Nanobody side chains against a PqqD family protein

The nanobody covers a largely helical surface of a bacterial PqqD family protein, where nonpolar side chains lie among polar and acidic ones, beside a short strand and loop.

Target sequence: MATLDQFPQRDGLYRIMPDAVAVHDRYQDRVRMLDRVASEIWLRADGETSLRDIARDIAVLGNVPIDVMYQTASILAVLMNSEGILYSSNTPETLPYHLQIPQEDQDLDRMLASMVAAGWLNQ

Starting nanobody: QVQLVESGGGLVQPGGSLRLSCAASGFTVDDYLIAWFRQAPGKEREGVSWLLIKFGVSTYVDSVKDRFTISRHNANNTVYLQMNMLKPEDTAIYYCAAQDESRILENFGGLDYWGQGTQVTVSS

Here is the predicted structure of the unmutated complex.
Amino acid sequence: MATLDQFPQRDGLYRIMPDAVAVHDRYQDRVRMLDRVASEIWLRADGETSLRDIARDIAVLGNVPIDVMYQTASILAVLMNSEGILYSSNTPETLPYHLQIPQEDQDLDRMLASMVAAGWLNQ
Amino acid sequence: QVQLVESGGGLVQPGGSLRLSCAASGFTVDDYLIAWFRQAPGKEREGVSWLLIKFGVSTYVDSVKDRFTISRHNANNTVYLQMNMLKPEDTAIYYCAAQDESRILENFGGLDYWGQGTQVTVSS
Repeated sequence: MATLDQFPQRDGLYRIMPDAVAVHDRYQDRVRMLDRVASEIWLRADGETSLRDIARDIAVLGNVPIDVMYQTASILAVLMNSEGILYSSNTPETLPYHLQIPQEDQDLDRMLASMVAAGWLNQ
Repeated sequence: QVQLVESGGGLVQPGGSLRLSCAASGFTVDDYLIAWFRQAPGKEREGVSWLLIKFGVSTYVDSVKDRFTISRHNANNTVYLQMNMLKPEDTAIYYCAAQDESRILENFGGLDYWGQGTQVTVSS
């Protein structure tokens, strides 16, 4: 599938919760709670790993048939992209600092500078 | 009341074709993830095909890829599963199921609605 050969990248600040990842949807200014599988995709969406490789890793970790995980990942990636929290490219890309790690683990000054450089903030 | 009704099952020879229908009432299929599942005797129910109509996304398990096609008919709120080149291994009860699109990211595969099933038998 064409989606499986793309490189998803996170497009929202996030926090790791006990059973989920909470993502800030900056376009609608709300928090999205991702289920376990969507969270595992999110956490691997570093812009440098294909969706195919992400799905394979999750299938192995969860002992799930690979073809089932390919379908699940394709659907979830399309939905996360439609919500504006996940971006996919045809070539690998490096995430800016503010998207590399959970919000709670970031240095505030570096986070803000990274967001400004990426056009998320004015000044 | 939300309802899914499958039809189109039957007996067919190997290599034959069938088209299953899933008629939905009480909601528009455009706002749902629609799926076909099947369950062979003595086996667990397994997913076969998924359709996200709003985004034009259809997916299939490898065992049916290039033989089965999931689609929607314009204006009649019905989803189809076209099954070609049928094999004895495709013999099963086929179920249509649906999940509200807005809940997918929070609970993928929490299929809220299920049809009663339609039997497909592939035998010479």

All structures and binding effects here come from computation, and none has been measured. Numbering runs sequentially along each chain, not by an antibody scheme. Each trial swaps nanobody residues in the baseline, the best design so far.

Trial 1. In CDR3, Leu105 lies against target Leu79 and Met80 and shares a backbone hydrogen bond with target Asp35. What does L105Y do?

Prediction: The calculation strongly disfavors it and finds no reliable binding arrangement. Tyrosine may be too bulky and polar for this site. Leucine stays.

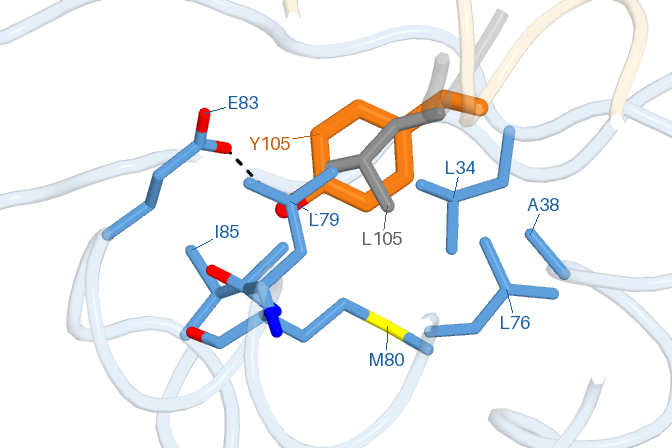
L105Y, with the old side chain gray, the new one orange, and target residues including Leu76, Leu79 and Met80 blue. These views use one predicted model apiece and draw its polar contacts as dashes; only those that persist from model to model count as bonds in the text.

Trial 2. CDR3's Ser102 grazes target Arg32, while Phe108 covers target Thr72, Ile75 and Leu76 and makes a backbone hydrogen bond to Asp35. How does S102Y/F108L fare?

Prediction: A large predicted loss, without a dependable pose, leaves the baseline unchanged. Added bulk at 102 or altered packing at 108 could be responsible.

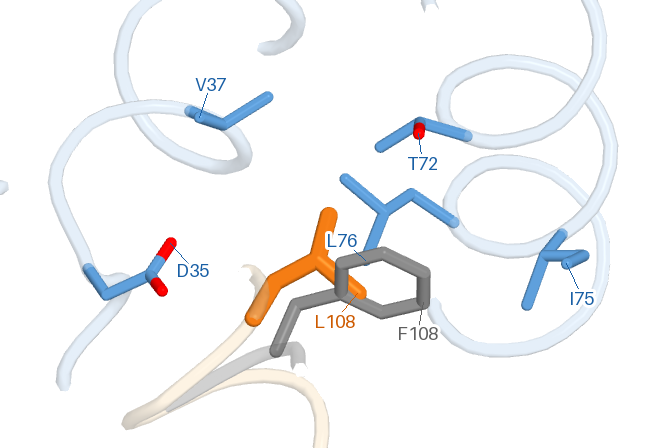
F108L beside target Asp35, Thr72, Ile75 and Leu76.

Trial 3. Ile104 in CDR3 rests on target Leu79. What follows from I104L?

Prediction: Expected affinity is essentially unchanged, and isoleucine stays. Leucine also meets Leu79, suggesting that either shape serves. Elsewhere, nanobody Trp50 reaches target Gln71, and nanobody Glu101 leaves Leu79.

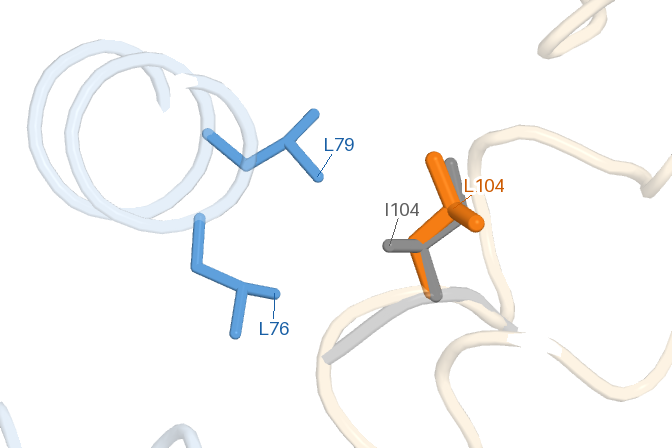
I104L near target Leu76 and Leu79.

Trial 4. CDR1's Leu33 only brushes target Ile75, while Leu105 meets target Asp35, Leu79 and Met80. What happens with L33Y/L105P?

Prediction: The pair is heavily disfavored and is dropped, with no convincing complex modelled. Proline lacks an amide hydrogen and could disrupt backbone pairing with Asp35, though the tyrosine may also contribute.

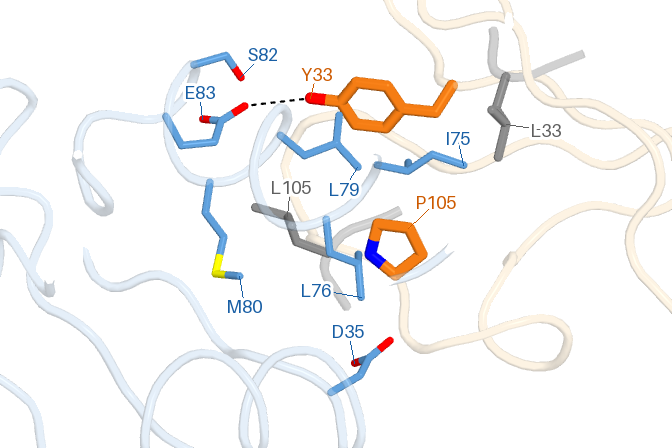
L33Y/L105P with target Asp35, Ile75, Leu79 and Met80.

Trial 5. How does L105R fare in place of the leucine touching target Leu79 and Met80?

Prediction: It is expected to reduce affinity sharply, and its placement is uncertain. Burying a charge among nonpolar side chains is probably costly. The baseline holds.

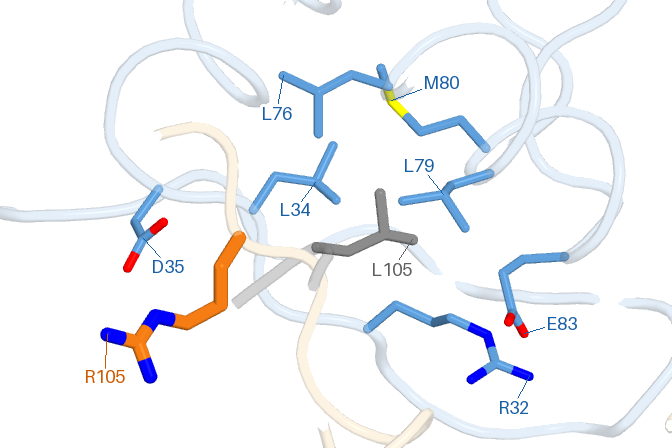
L105R among target Leu34, Leu79, Met80 and Glu83.

Trial 6. What does L33V do on its own to a CDR1 position in faint contact with target Ile75?

Prediction: The calculation disfavors it and gives no trustworthy pose, so leucine remains. That marginal contact does not explain the loss.

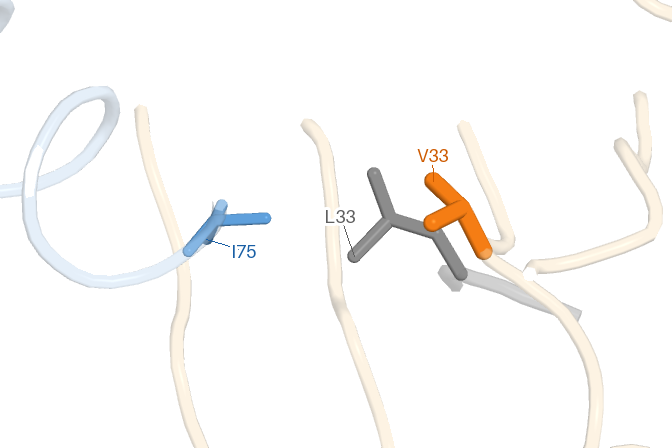
L33V near target Ile75.

Trial 7. Phe55 in CDR2 leans on target Val78, Leu79 and Ser82. What is the effect of F55R?

Prediction: The swap is expected to enhance affinity and joins the baseline. Arg55 keeps contact with Val78 and Ser82, loses Leu79, and hydrogen-bonds to Ser82, while nanobody Trp50 reaches target Gln71. A long chain with a polar tip plausibly suits this boundary between nonpolar and polar surface.

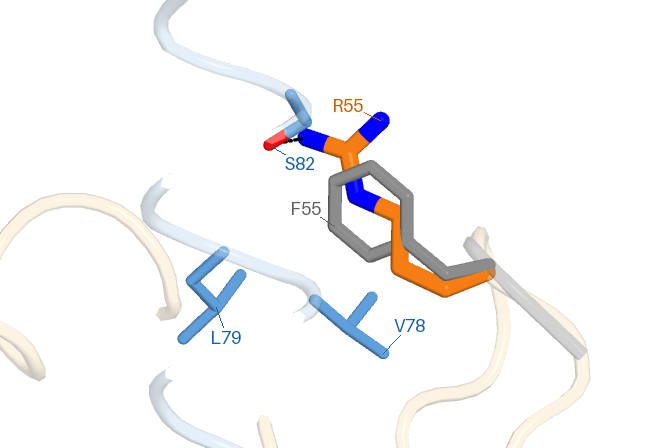
F55R against target Val78, Leu79 and Ser82.

Trial 8. CDR3's Glu101 touches target Leu79. What comes of E101G?

Prediction: This is a predicted loss, so glutamate stays. Glycine makes no lasting target contact, and removing the side chain probably costs useful packing.

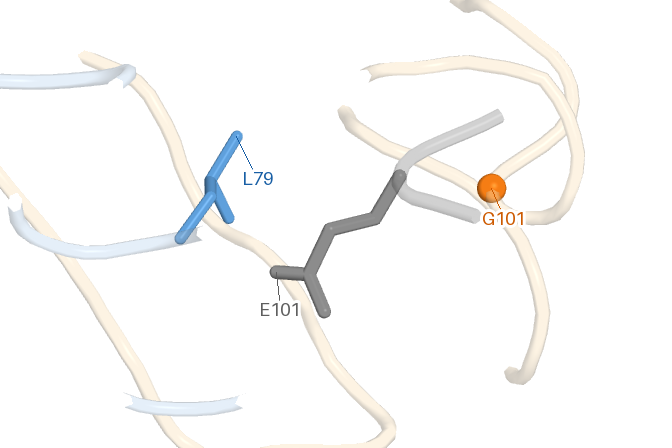
E101G beside target Leu79.

Trial 9. CDR2's Ile53 has no consistent target contact, whereas Phe108 meets target Asp35, Thr72, Ile75 and Leu76. How does I53V/F108T compare?

Prediction: The calculation favors the pair, and both swaps carry forward. Thr108 keeps the backbone hydrogen bond to Asp35, adds a side-chain one, and sits against target Val37 and Leu76. Nanobody Leu52 gains target Val78, Arg55 shifts from that valine to target Leu79, and nanobody Glu106 reaches target Met33. The new hydrogen bond is a plausible cause, but neither swap is tested alone.

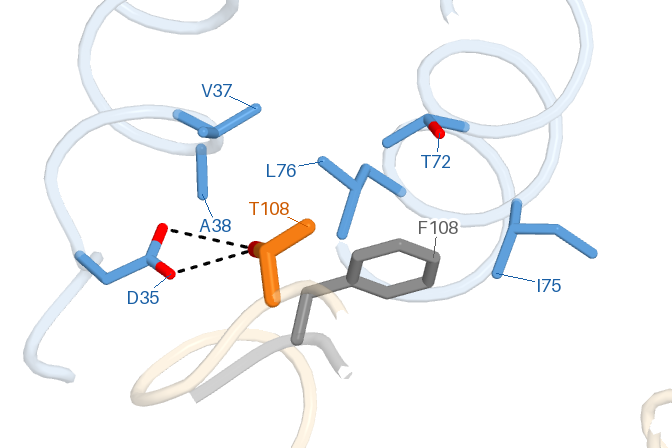
F108T with target Asp35, Val37 and Leu76.

Trial 10. Leu52 in CDR2 nestles among target Ile75, Val78 and Leu79. What does L52H do?

Prediction: Modelled affinity falls steeply, and no reliable pose emerges. A polar ring likely matches this greasy patch poorly. Leucine is retained.

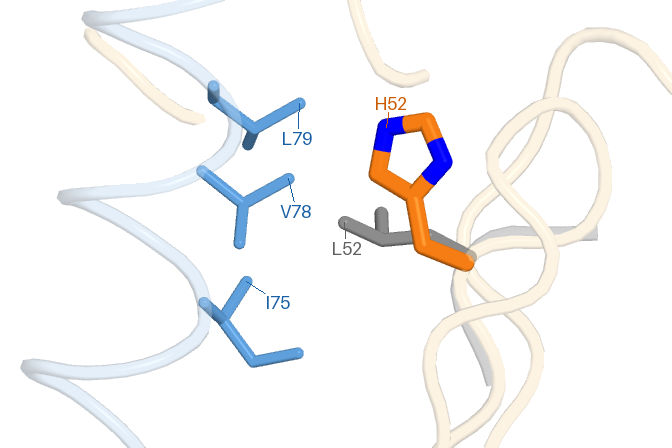
L52H overlaid on the baseline pose, with target Ile75, Val78 and Leu79.

Trial 11. In CDR3, Glu106 touches target Met33, and Thr108 engages target Asp35, Val37 and Leu76. What about E106D/T108V?

Prediction: A large predicted loss, with no settled binding arrangement, rules out the pair. Valine lacks the hydroxyl that bonds to Asp35, and the shorter aspartate may miss Met33. Either could matter.

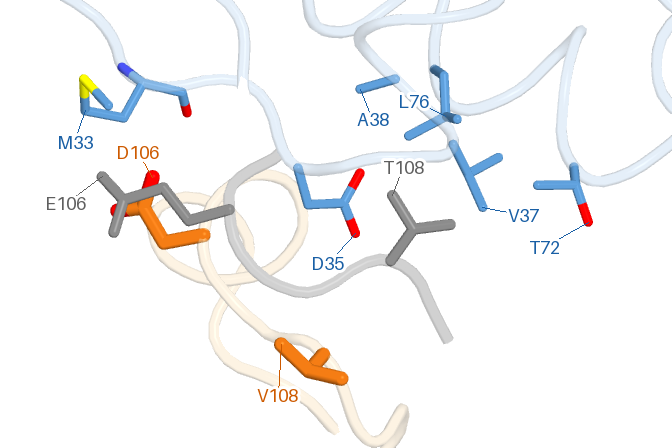
E106D/T108V overlaid on the baseline pose, near target Met33, Asp35 and Val37.

Trial 12. CDR3's Leu111 makes no persistent contact with the target. How does L111M fare?

Prediction: It brings a predicted gain and enters the baseline. Methionine has no lasting target contact either, so the contacts offer no explanation. An effect on loop shape is possible.

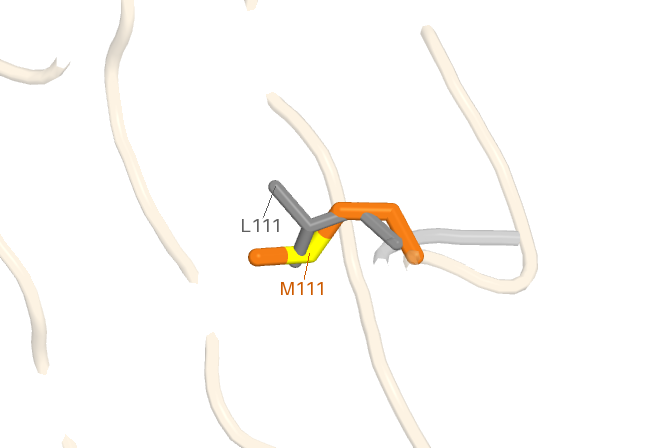
L111M, with no target residue close enough to draw.

Trial 13. CDR2's Thr59 touches target Met1 and Gln71, while Leu105 now lies among target Leu34, Leu76, Leu79 and Met80. What does T59I/L105I do?

Prediction: The calculation strongly disfavors the pair, and the baseline stands. Ile59 adds target Ser74 and Ile75. Ile105 trades target Leu79 for Arg32 and keeps its backbone bond to Asp35. Nanobody Ser102 and Glu106 gain a backbone hydrogen bond and a salt bridge, respectively, to Arg32. However, nanobody Leu52 loses target Ile75, and nanobody Asp62 loses both its backbone bond and its like-charge proximity to target Asp67. The new contacts apparently fail to offset those lost.

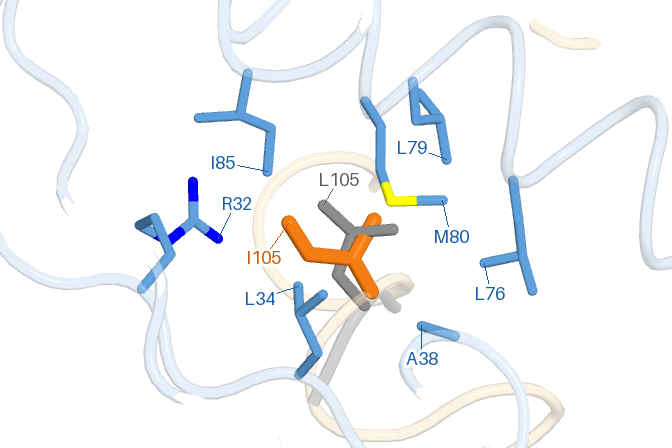
L105I among target Arg32, Leu34, Leu76, Leu79 and Met80.

Trial 14. What does T59V alone do, replacing the threonine beside target Met1 and Gln71?

Prediction: It is expected to reduce affinity and is not kept. Valine retains Gln71 and exchanges Met1 for target Ile75, while nanobody Asp62 loses its packing and backbone bond with target Asp67. That bond disappears in both trials that make position 59 nonpolar, suggesting that threonine helps seat this edge.

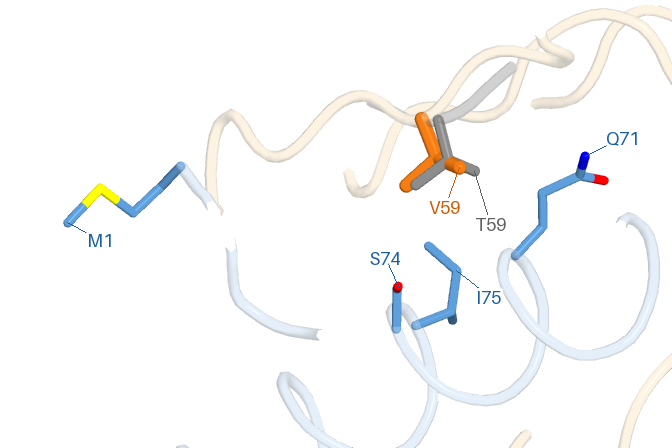
T59V near target Met1, Gln71, Ser74 and Ile75.

Trial 15. Nanobody Glu101 still rests against target Leu79. What follows from E101N?

Prediction: The predicted loss is large, so glutamate remains. Asparagine holds no stable target contact, and nanobody Arg55 also loses Leu79. As with glycine, insufficient reach may be the problem, although lost charge could matter too.

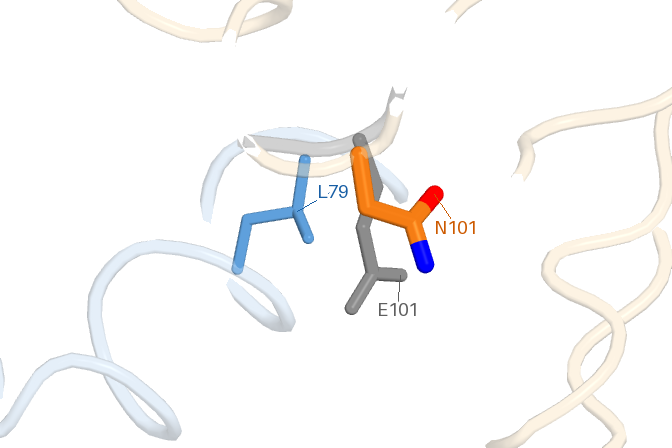
E101N beside target Leu79.

The best design overall carries I53V/F55R/F108T/L111M, and the calculation strongly favors it over the start, with a confidently modelled interface.

Final nanobody: QVQLVESGGGLVQPGGSLRLSCAASGFTVDDYLIAWFRQAPGKEREGVSWLLVKRGVSTYVDSVKDRFTISRHNANNTVYLQMNMLKPEDTAIYYCAAQDESRILENTGGMDYWGQGTQVTVSS

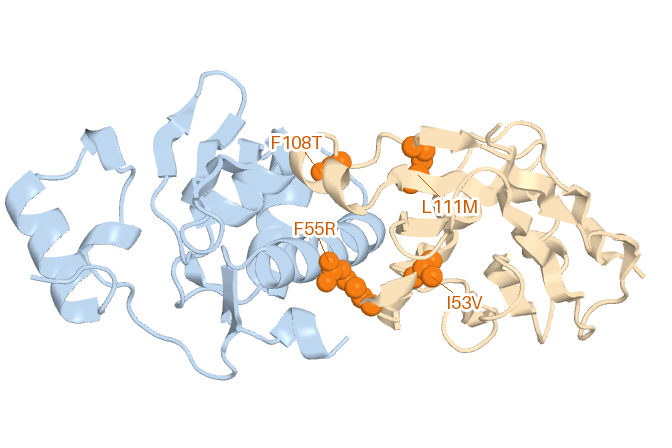
The final complex, with the target pale blue, the nanobody pale orange, and side chains changed from the start as orange spheres.

The predictions favor nonpolar cover for the target patch formed by Ile75, Leu76, Val78, Leu79 and Met80. On the nanobody, that means leucine at 52 and 105 and isoleucine or leucine at 104, supported by Val57 and the long side chain of Glu101.

Around that patch, they favor polar partners: Arg55 for target Ser82, Thr108 and the backbone of 105 for target Asp35, and Thr59 beside target Gln71, with the backbone bond between nanobody Asp62 and target Asp67 intact. Support for Thr108 comes only from paired swaps. Met111, and leucine over valine at 33, are preferred for reasons the contacts do not reveal.

The calculations argue against polar rings at 52 or 105, arginine at 105, shorter neutral residues at 101, and nonpolar replacements at 59, even where these bring new contacts.